Engineer: The target is a bacterial M81 family metallopeptidase: MRIFTALLGTETNTFSPFLTGFANFEQTYLVRGGAHGDQPFSFAVPLIRWRDLASARGWQVVESLAAFAMPAGKTLRHVYERYRDEILGDLRAALPVDAVLLMLHGAMVAQGYDDCEGHLVERVRDIVGAGVPIGVELDLHCHVTPRLIANADAVITFKQPIRRSARKSCSRWLPGPPSTR

The starting design is a 74-residue minibinder: PSRRKREEIRRFVRKLSRRIERFLEKLRNNDDVSDDEEEDFLQDLMLDIVEFPSRVRVKIFIDIDEDGFSIQAN

This is the structural model for those sequences.
């Protein structure tokens, strides 16, 4: 398989007057293709593992932008659009691809974009069409939006802020529509 | 989707569920599971889902925490 990977995220605090700009991403984490594993950063770990695990399967990996900013106010419109357009441009240049894997935070808000994750995934769907799987990993404590659900094929959320400090509990029962139950 | 496709999806989801159950049991019974092992489990799960051959696309949502998980396949 030939897969395309990218990361774009921040945890937006909409009450902060200090907007997220280019410097916020540059000071936190900003790398481009082939350099994902060269700088240790916790939110980049999924990209590193996708590369290594996919390579072990004999897959090709096309690495795009990996950008993360520490929590601040809304991302400036032109900053979000610049990073979005870089990822989308890299994707178009990489076609054909067999899958797209995105590490997104799930709480990113930009000026004019209330749901950056859903918006980005919708643009990716427009490029790759209906036949290419899009997998998305979200960070902790995020909600999955209707736009994201409509355009992604796989979403994994992992809620483990204190997993090893939590007490073991009784076996859980989840009411609802699990396809196997 | 055809009956054959629904059965194929159901088998795949059961396989995913068993893998997640085994991993969570390991976490509950063995406090020395490394962050690397956990990350590999999660990312191998994602790679298996996007590799899953389907002529009819199925949306798979997985939510995992320390006490359990849910899978939705649509």
């Amino acid at each position: 398989m030939r897969i395309f990977t990218a990361l774009l995220g921040t945890e937006t605090n909409t009450f902060s007057p200090f907007l997220t700009g280019f410097a916020n991403f540059e000071q936190t984490y900003l790398v481009r293709g082939g350099a994902h594993g060269d700088q240790p950063f916790s939110f980049a770990v999924p990209l590193i593992r996708w590369r290594d695990l996919a390579s072990a399967r004999g897959w090709q990996v096309v690495e795009s932008l990996a950008a993360f900013a520490m929590p601040a106010g809304k991302t400036l419109r032109h900053v979000y659009e610049r990073y979005r357009d870089e990822i989308l441009g890299d994707l178009r240049a990489a076609l054909p691809v067999d899958a797209v894997l995105l590490m997104l935070h799930g709480a990113m808000v930009a000026q004019g974009y209330d749901d950056c994750e859903g918006h980005l995934v919708e643009r990716v769907r427009d490029i790759v069409g209906a036949g290419v799987p899009i997998g998305v990993e979200l960070d902790l404590h995020c909600h999955v939006t209707p736009r994201l659900i409509a355009n992604a094929d796989a979403v994994i959320t992992f809620k483990q802020p204190i997993r090893r400090s939590a007490r073991k509990s009784c076996s859980r029962w989840l009411p609802g529509p699990p396809s196997t139950r | 989707p055809s009956r054959r496709k629904r059965e194929e999806i159901r088998r795949f989801v059961r396989k995913l569920s068993r893998r997640i159950e085994r991993f969570l049991e390991k976490l509950r019974n063995n406090d020395d599971v490394s962050d690397d092992e956990e990350e590999d489990f999660l990312q191998d799960l994602m790679l298996d889902i996007v590799e899953f051959p389907s002529r009819v696309r199925v949306k798979i949502f997985i939510d995992i925490d320390e006490d359990g998980f849910s899978i939705q396949a649509n």

How does it sit?

Analyst: All structures and binding verdicts here are computed, not measured. The binder's second helix lays Met46, Leu47 and Val50 against a largely hydrophobic target surface, while its acidic residues pair with the target's Arg49 and Arg57. Binder residues 60 to 64 run as a strand alongside target residues 153 to 159.

Engineer: With that as the baseline, are the binder substitutions Arg10→Glu and Leu47→Gln likely to harm binding?

Analyst: Yes, the predicted loss is large. Position 10 has no lasting contact either way. Leu47 nestles among the target's Leu53, Ala54, Arg57 and Trp59; glutamine keeps only the last two, and the pose shifts. A polar amide probably suits this greasy patch poorly.

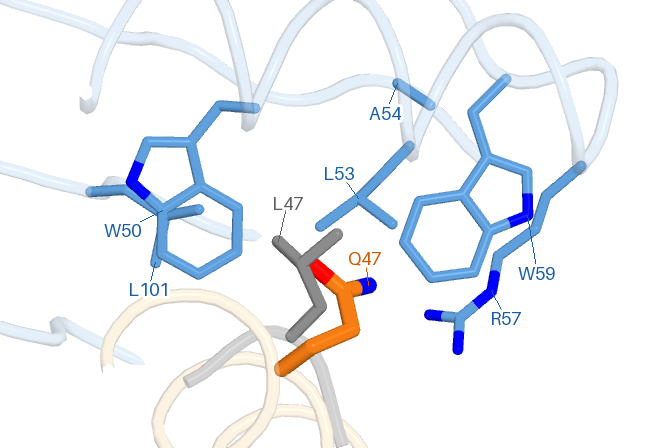
Leu47→Gln near the target's Leu53, Ala54, Arg57 and Trp59, with the old side chain gray, the new orange and target residues blue. These views use one predicted model apiece and draw its polar contacts as dashes; only those that persist from model to model count as bonds in the text.

Engineer: What's the predicted outcome of Arg10→Leu with Arg14→Asn?

Analyst: No meaningful shift, although the pose moves. Neither first-helix arginine holds the target, and of their replacements only Leu10 grazes it, at Trp173.

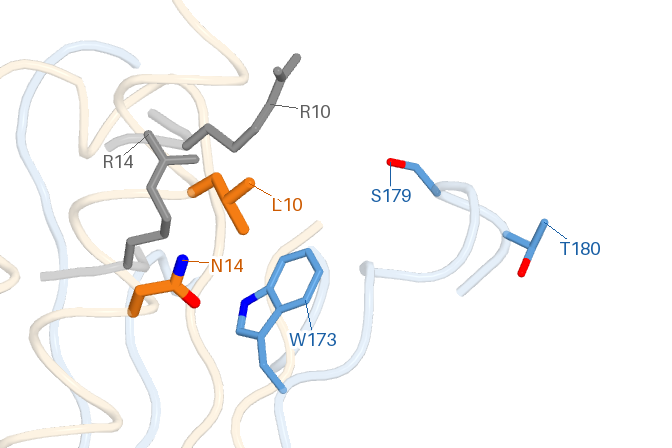
Arg10→Leu and Arg14→Asn, with the target's Trp173.

Engineer: Does the Leu27→Arg, Asp31→Gly, Glu66→Pro variant retain less affinity than the baseline?

Analyst: No, it is predicted to retain about the same. Positions 27 and 31 only brush the target's Arg164. Arg27 puts a like charge near it and Gly31 loses touch, while Pro66 gains contact with the target's Pro161.

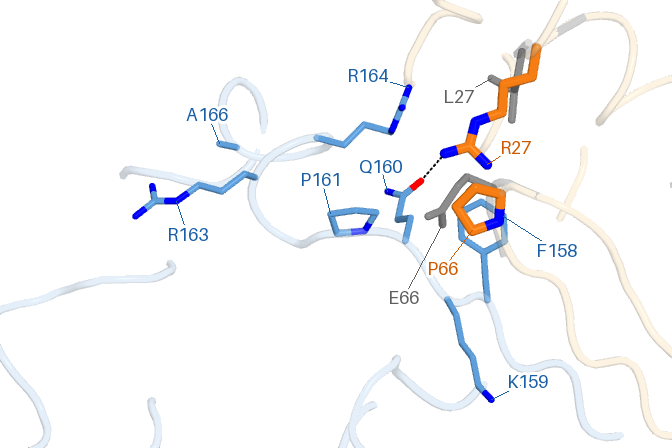
Glu66→Pro and Leu27→Arg, with the target's Pro161 and Arg164.

Engineer: How do Asp36→Leu and Pro53→Arg alter recognition of the target?

Analyst: Predicted recognition improves, and this becomes the baseline. Both second-helix positions go from idle to engaged as the pose shifts. Leu36 leans on the target's Arg49. Arg53, despite nearing the target's Arg125, forms a salt bridge with its Asp153 and a hydrogen bond to its Ala130 backbone. Either substitution could be responsible.

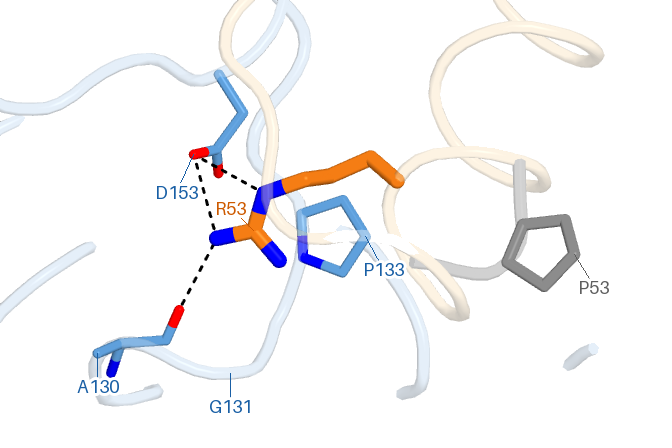
Pro53→Arg near the target's Ala130, Pro133 and Asp153, with the old binder laid onto the new pose.

Engineer: Are Val50→Ile and Val58→Ala likely to be harmful?

Analyst: No, likely neutral. Isoleucine keeps valine's contacts with the target's Leu101 and Pro133, though not Ala99, so a slightly larger hydrophobe seems to fit. Loop position 58 skims the target's Asp153 either way.

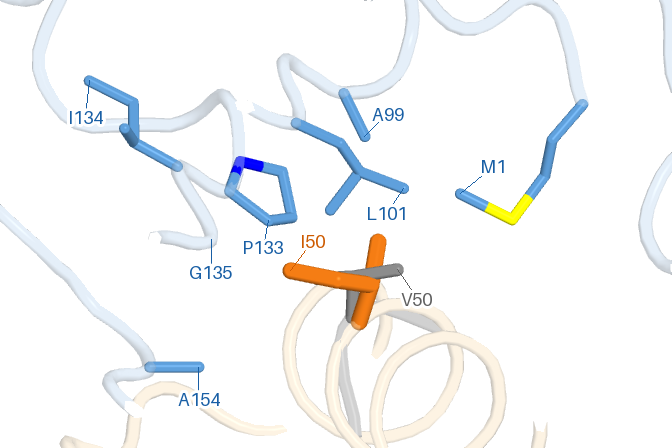
Val50→Ile, with the target's Ala99, Leu101 and Pro133.

Engineer: What comes of Gln43→Ser with Glu66→Pro?

Analyst: Predicted binding hardly changes. Serine gives up glutamine's hydrogen bonds to the target's Trp50 and Glu137 but still rests against its Arg49 and Trp50, so those bonds look dispensable. Position 66 now touches the target's Pro161 with either residue.

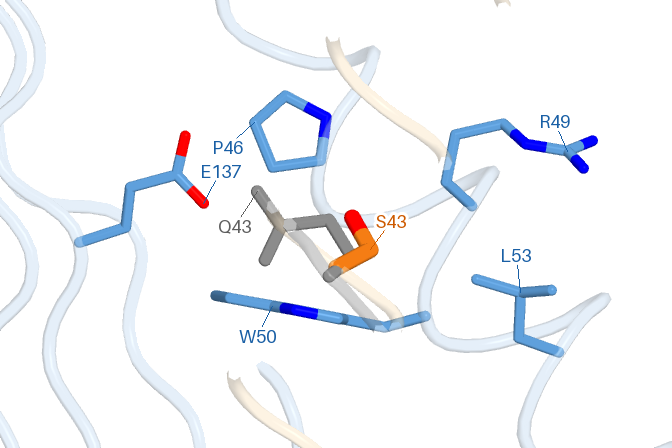
Gln43→Ser, with the target's Arg49, Trp50 and Glu137.

Engineer: Does Val50→Tyr with Glu66→His hold less affinity?

Analyst: Yes, far less in the prediction. His66 still meets the target's Pro161. Tyr50 hydrogen-bonds to the target backbone at Val100 and Gly135 but leaves Leu101, and the binder's Gln43 and Asp44 lose hydrogen bonds. The ring may be too bulky for a site that accepts valine and isoleucine.

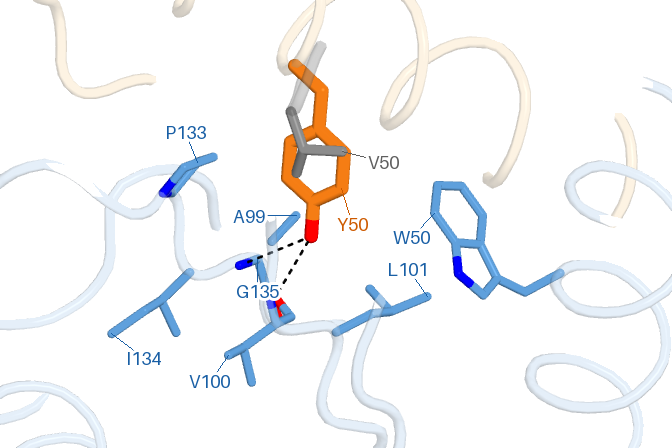
Val50→Tyr, with the target's Val100, Leu101 and Gly135.

Engineer: How do Glu38→Gln, Met46→Asp and Ile62→Pro affect recognition?

Analyst: It is predicted to worsen sharply, with no reliable placement of the binder. Glu38 is peripheral, but Met46 sits against the target's Leu101, Val136 and Ile156, where aspartate would bury a charge. Ile62 pairs with the target's Val155 and Thr157 backbone, and proline lacks the amide hydrogen that full pairing needs. Either could plausibly undo the interface.

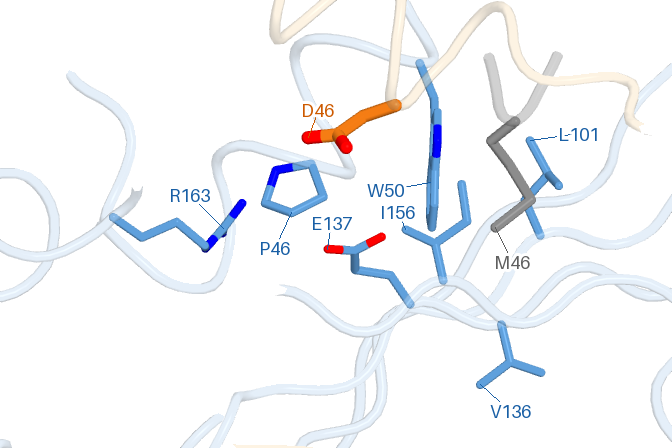
Met46→Asp near the target's Leu101, Val136 and Ile156, with the variant laid onto the earlier design's pose.

Engineer: Would Leu45→His with Asp63→Glu be harmful?

Analyst: Yes, likely harmful. Histidine loses leucine's light touch on the target's Ile156. Glu63 keeps the salt bridge to the target's Lys159 but drops the hydrogen bond to its Thr157. These small changes don't clearly explain the decline.

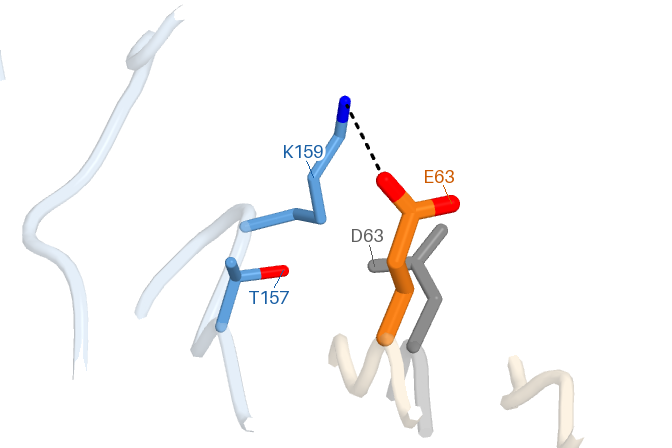
Asp63→Glu, with the target's Thr157 and Lys159.

Engineer: What's the outcome of Leu24→Met, Glu39→Leu and Asp40→Glu?

Analyst: No real shift is predicted. Position 24 stays off the interface. Leu39 removes a negative charge near the target's Glu137 and adds contact with its Trp173, while Glu40 preserves the salt bridge to its Arg49.

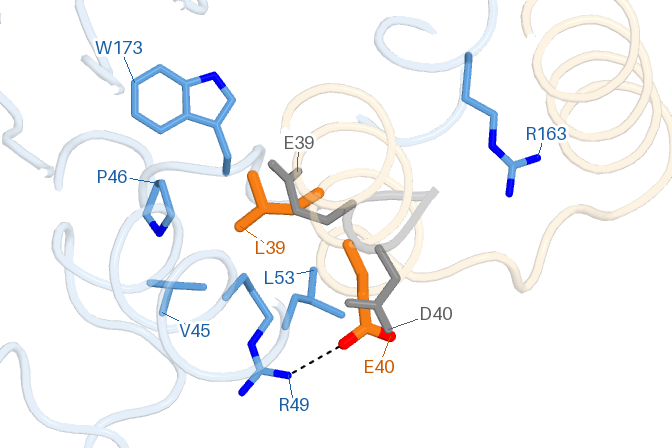
Glu39→Leu and Asp40→Glu, with the target's Val45, Arg49 and Trp173.

Engineer: Does Asp48→Gln with Ile60→Val give up affinity?

Analyst: No, predicted affinity holds. Positions 48 and 51 both lose salt bridges to the target's Arg57, apparently at little cost. Val60 keeps isoleucine's backbone pairing with the target's Asp153 and Val155, as expected of another strand-friendly residue.

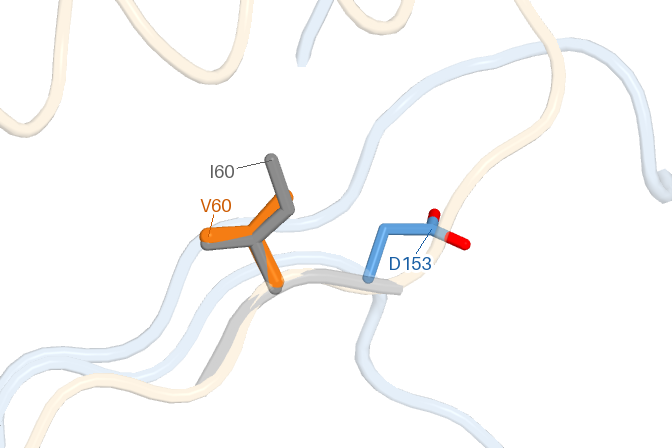
Ile60→Val, with the target's Asp153.

Engineer: How does recognition respond to Arg53→Phe, Val58→Arg and Glu66→Val?

Analyst: It is modelled as far worse. Phe53 still lies against the target's Pro133 and Asp153 but cannot make arginine's salt bridge or hydrogen bond. Arg58 only skims that aspartate, and Val66 gains backbone pairing with the target's Lys159. Losing Arg53 is the likeliest cause, though it isn't isolated.

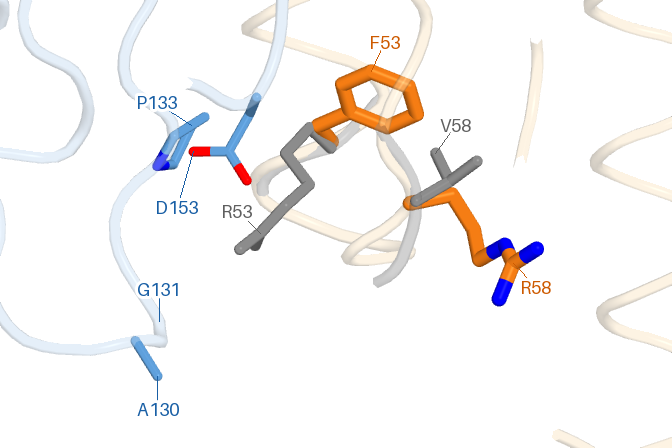
Arg53→Phe and Val58→Arg, with the target's Ala130, Pro133 and Asp153.

Engineer: Are Glu38→Leu and Asp44→Asn likely to hurt binding?

Analyst: No, likely neutral. Leu38 settles on the target's Phe158, which glutamate merely grazes. Asn44 trades a salt bridge with the target's Arg57 for a hydrogen bond, so that charge seems optional.

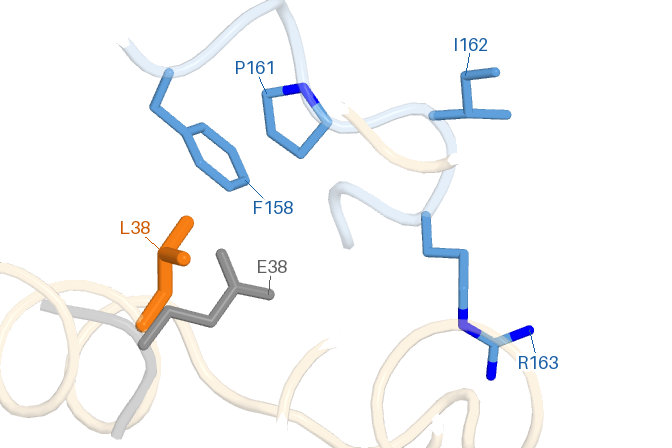
Glu38→Leu, with the target's Phe158 and Arg163.

Engineer: What results from Asp35→Gln, Glu39→Ser and Glu66→Pro?

Analyst: A predicted improvement, and this becomes the baseline. Unlike Asp35, Gln35 reaches the target's Ser42 and Val45, hydrogen-bonding to the Ser42 backbone. Ser39 sheds packing along with the charge near the target's Glu137, and Pro66 stays against its Pro161. Earlier variants with Pro66 or an uncharged position 39 were neutral, which points tentatively to Gln35.

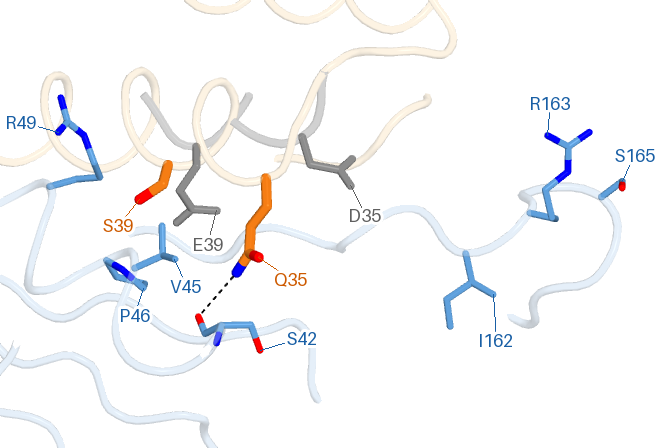
Glu39→Ser and Asp35→Gln, with the target's Ser42, Val45 and Arg49.

Engineer: Does the Asp48→Val, Asp63→Tyr variant retain less affinity?

Analyst: No, about the same is predicted, so the baseline stands. Val48 forfeits the salt bridge to the target's Arg57, and Tyr63 rests on its Thr157 instead of hydrogen-bonding. That bond therefore seems an unlikely explanation for the His45, Glu63 variant's decline.

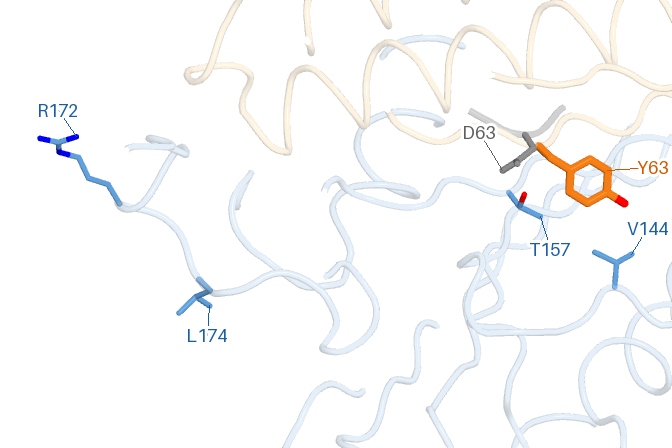
Asp63→Tyr, with the target's Thr157.

Engineer: Which design is best overall?

Analyst: The one carrying Asp35→Gln, Asp36→Leu, Glu39→Ser, Pro53→Arg and Glu66→Pro, predicted to bind far better than the start: PSRRKREEIRRFVRKLSRRIERFLEKLRNNDDVSQLEESDFLQDLMLDIVEFRSRVRVKIFIDIDPDGFSIQAN

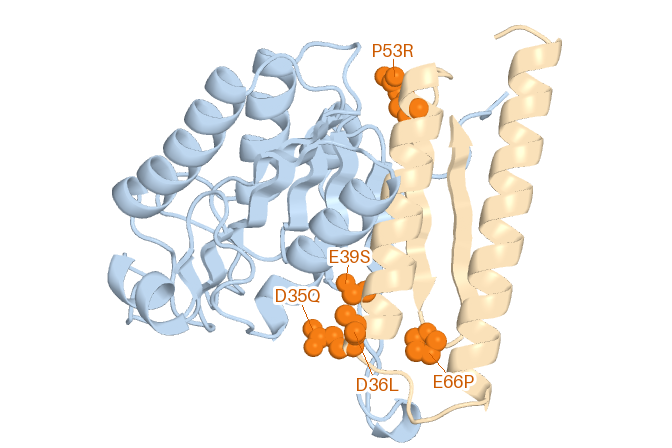
The final complex, with the target pale blue, the binder pale orange and side chains that differ from the start as orange spheres.

Engineer: So what does this target want from a binder?

Analyst: The predictions favor a hydrophobic helix face, with Met46, Leu47 and valine or isoleucine at 50, beside a strand whose residues 60, 62 and 64 pair with the target backbone. At the edges they favor Arg53 facing the target's Asp153, and Gln35 and Leu36 against its helix from Ser42 to Arg49. Individual acids facing the target's Arg57 appear replaceable. Since the substitutions came in groups, the cautions are inferences: avoid polar or charged residues at 46 and 47, a bulky ring at 50 or 53, and proline within the pairing strand.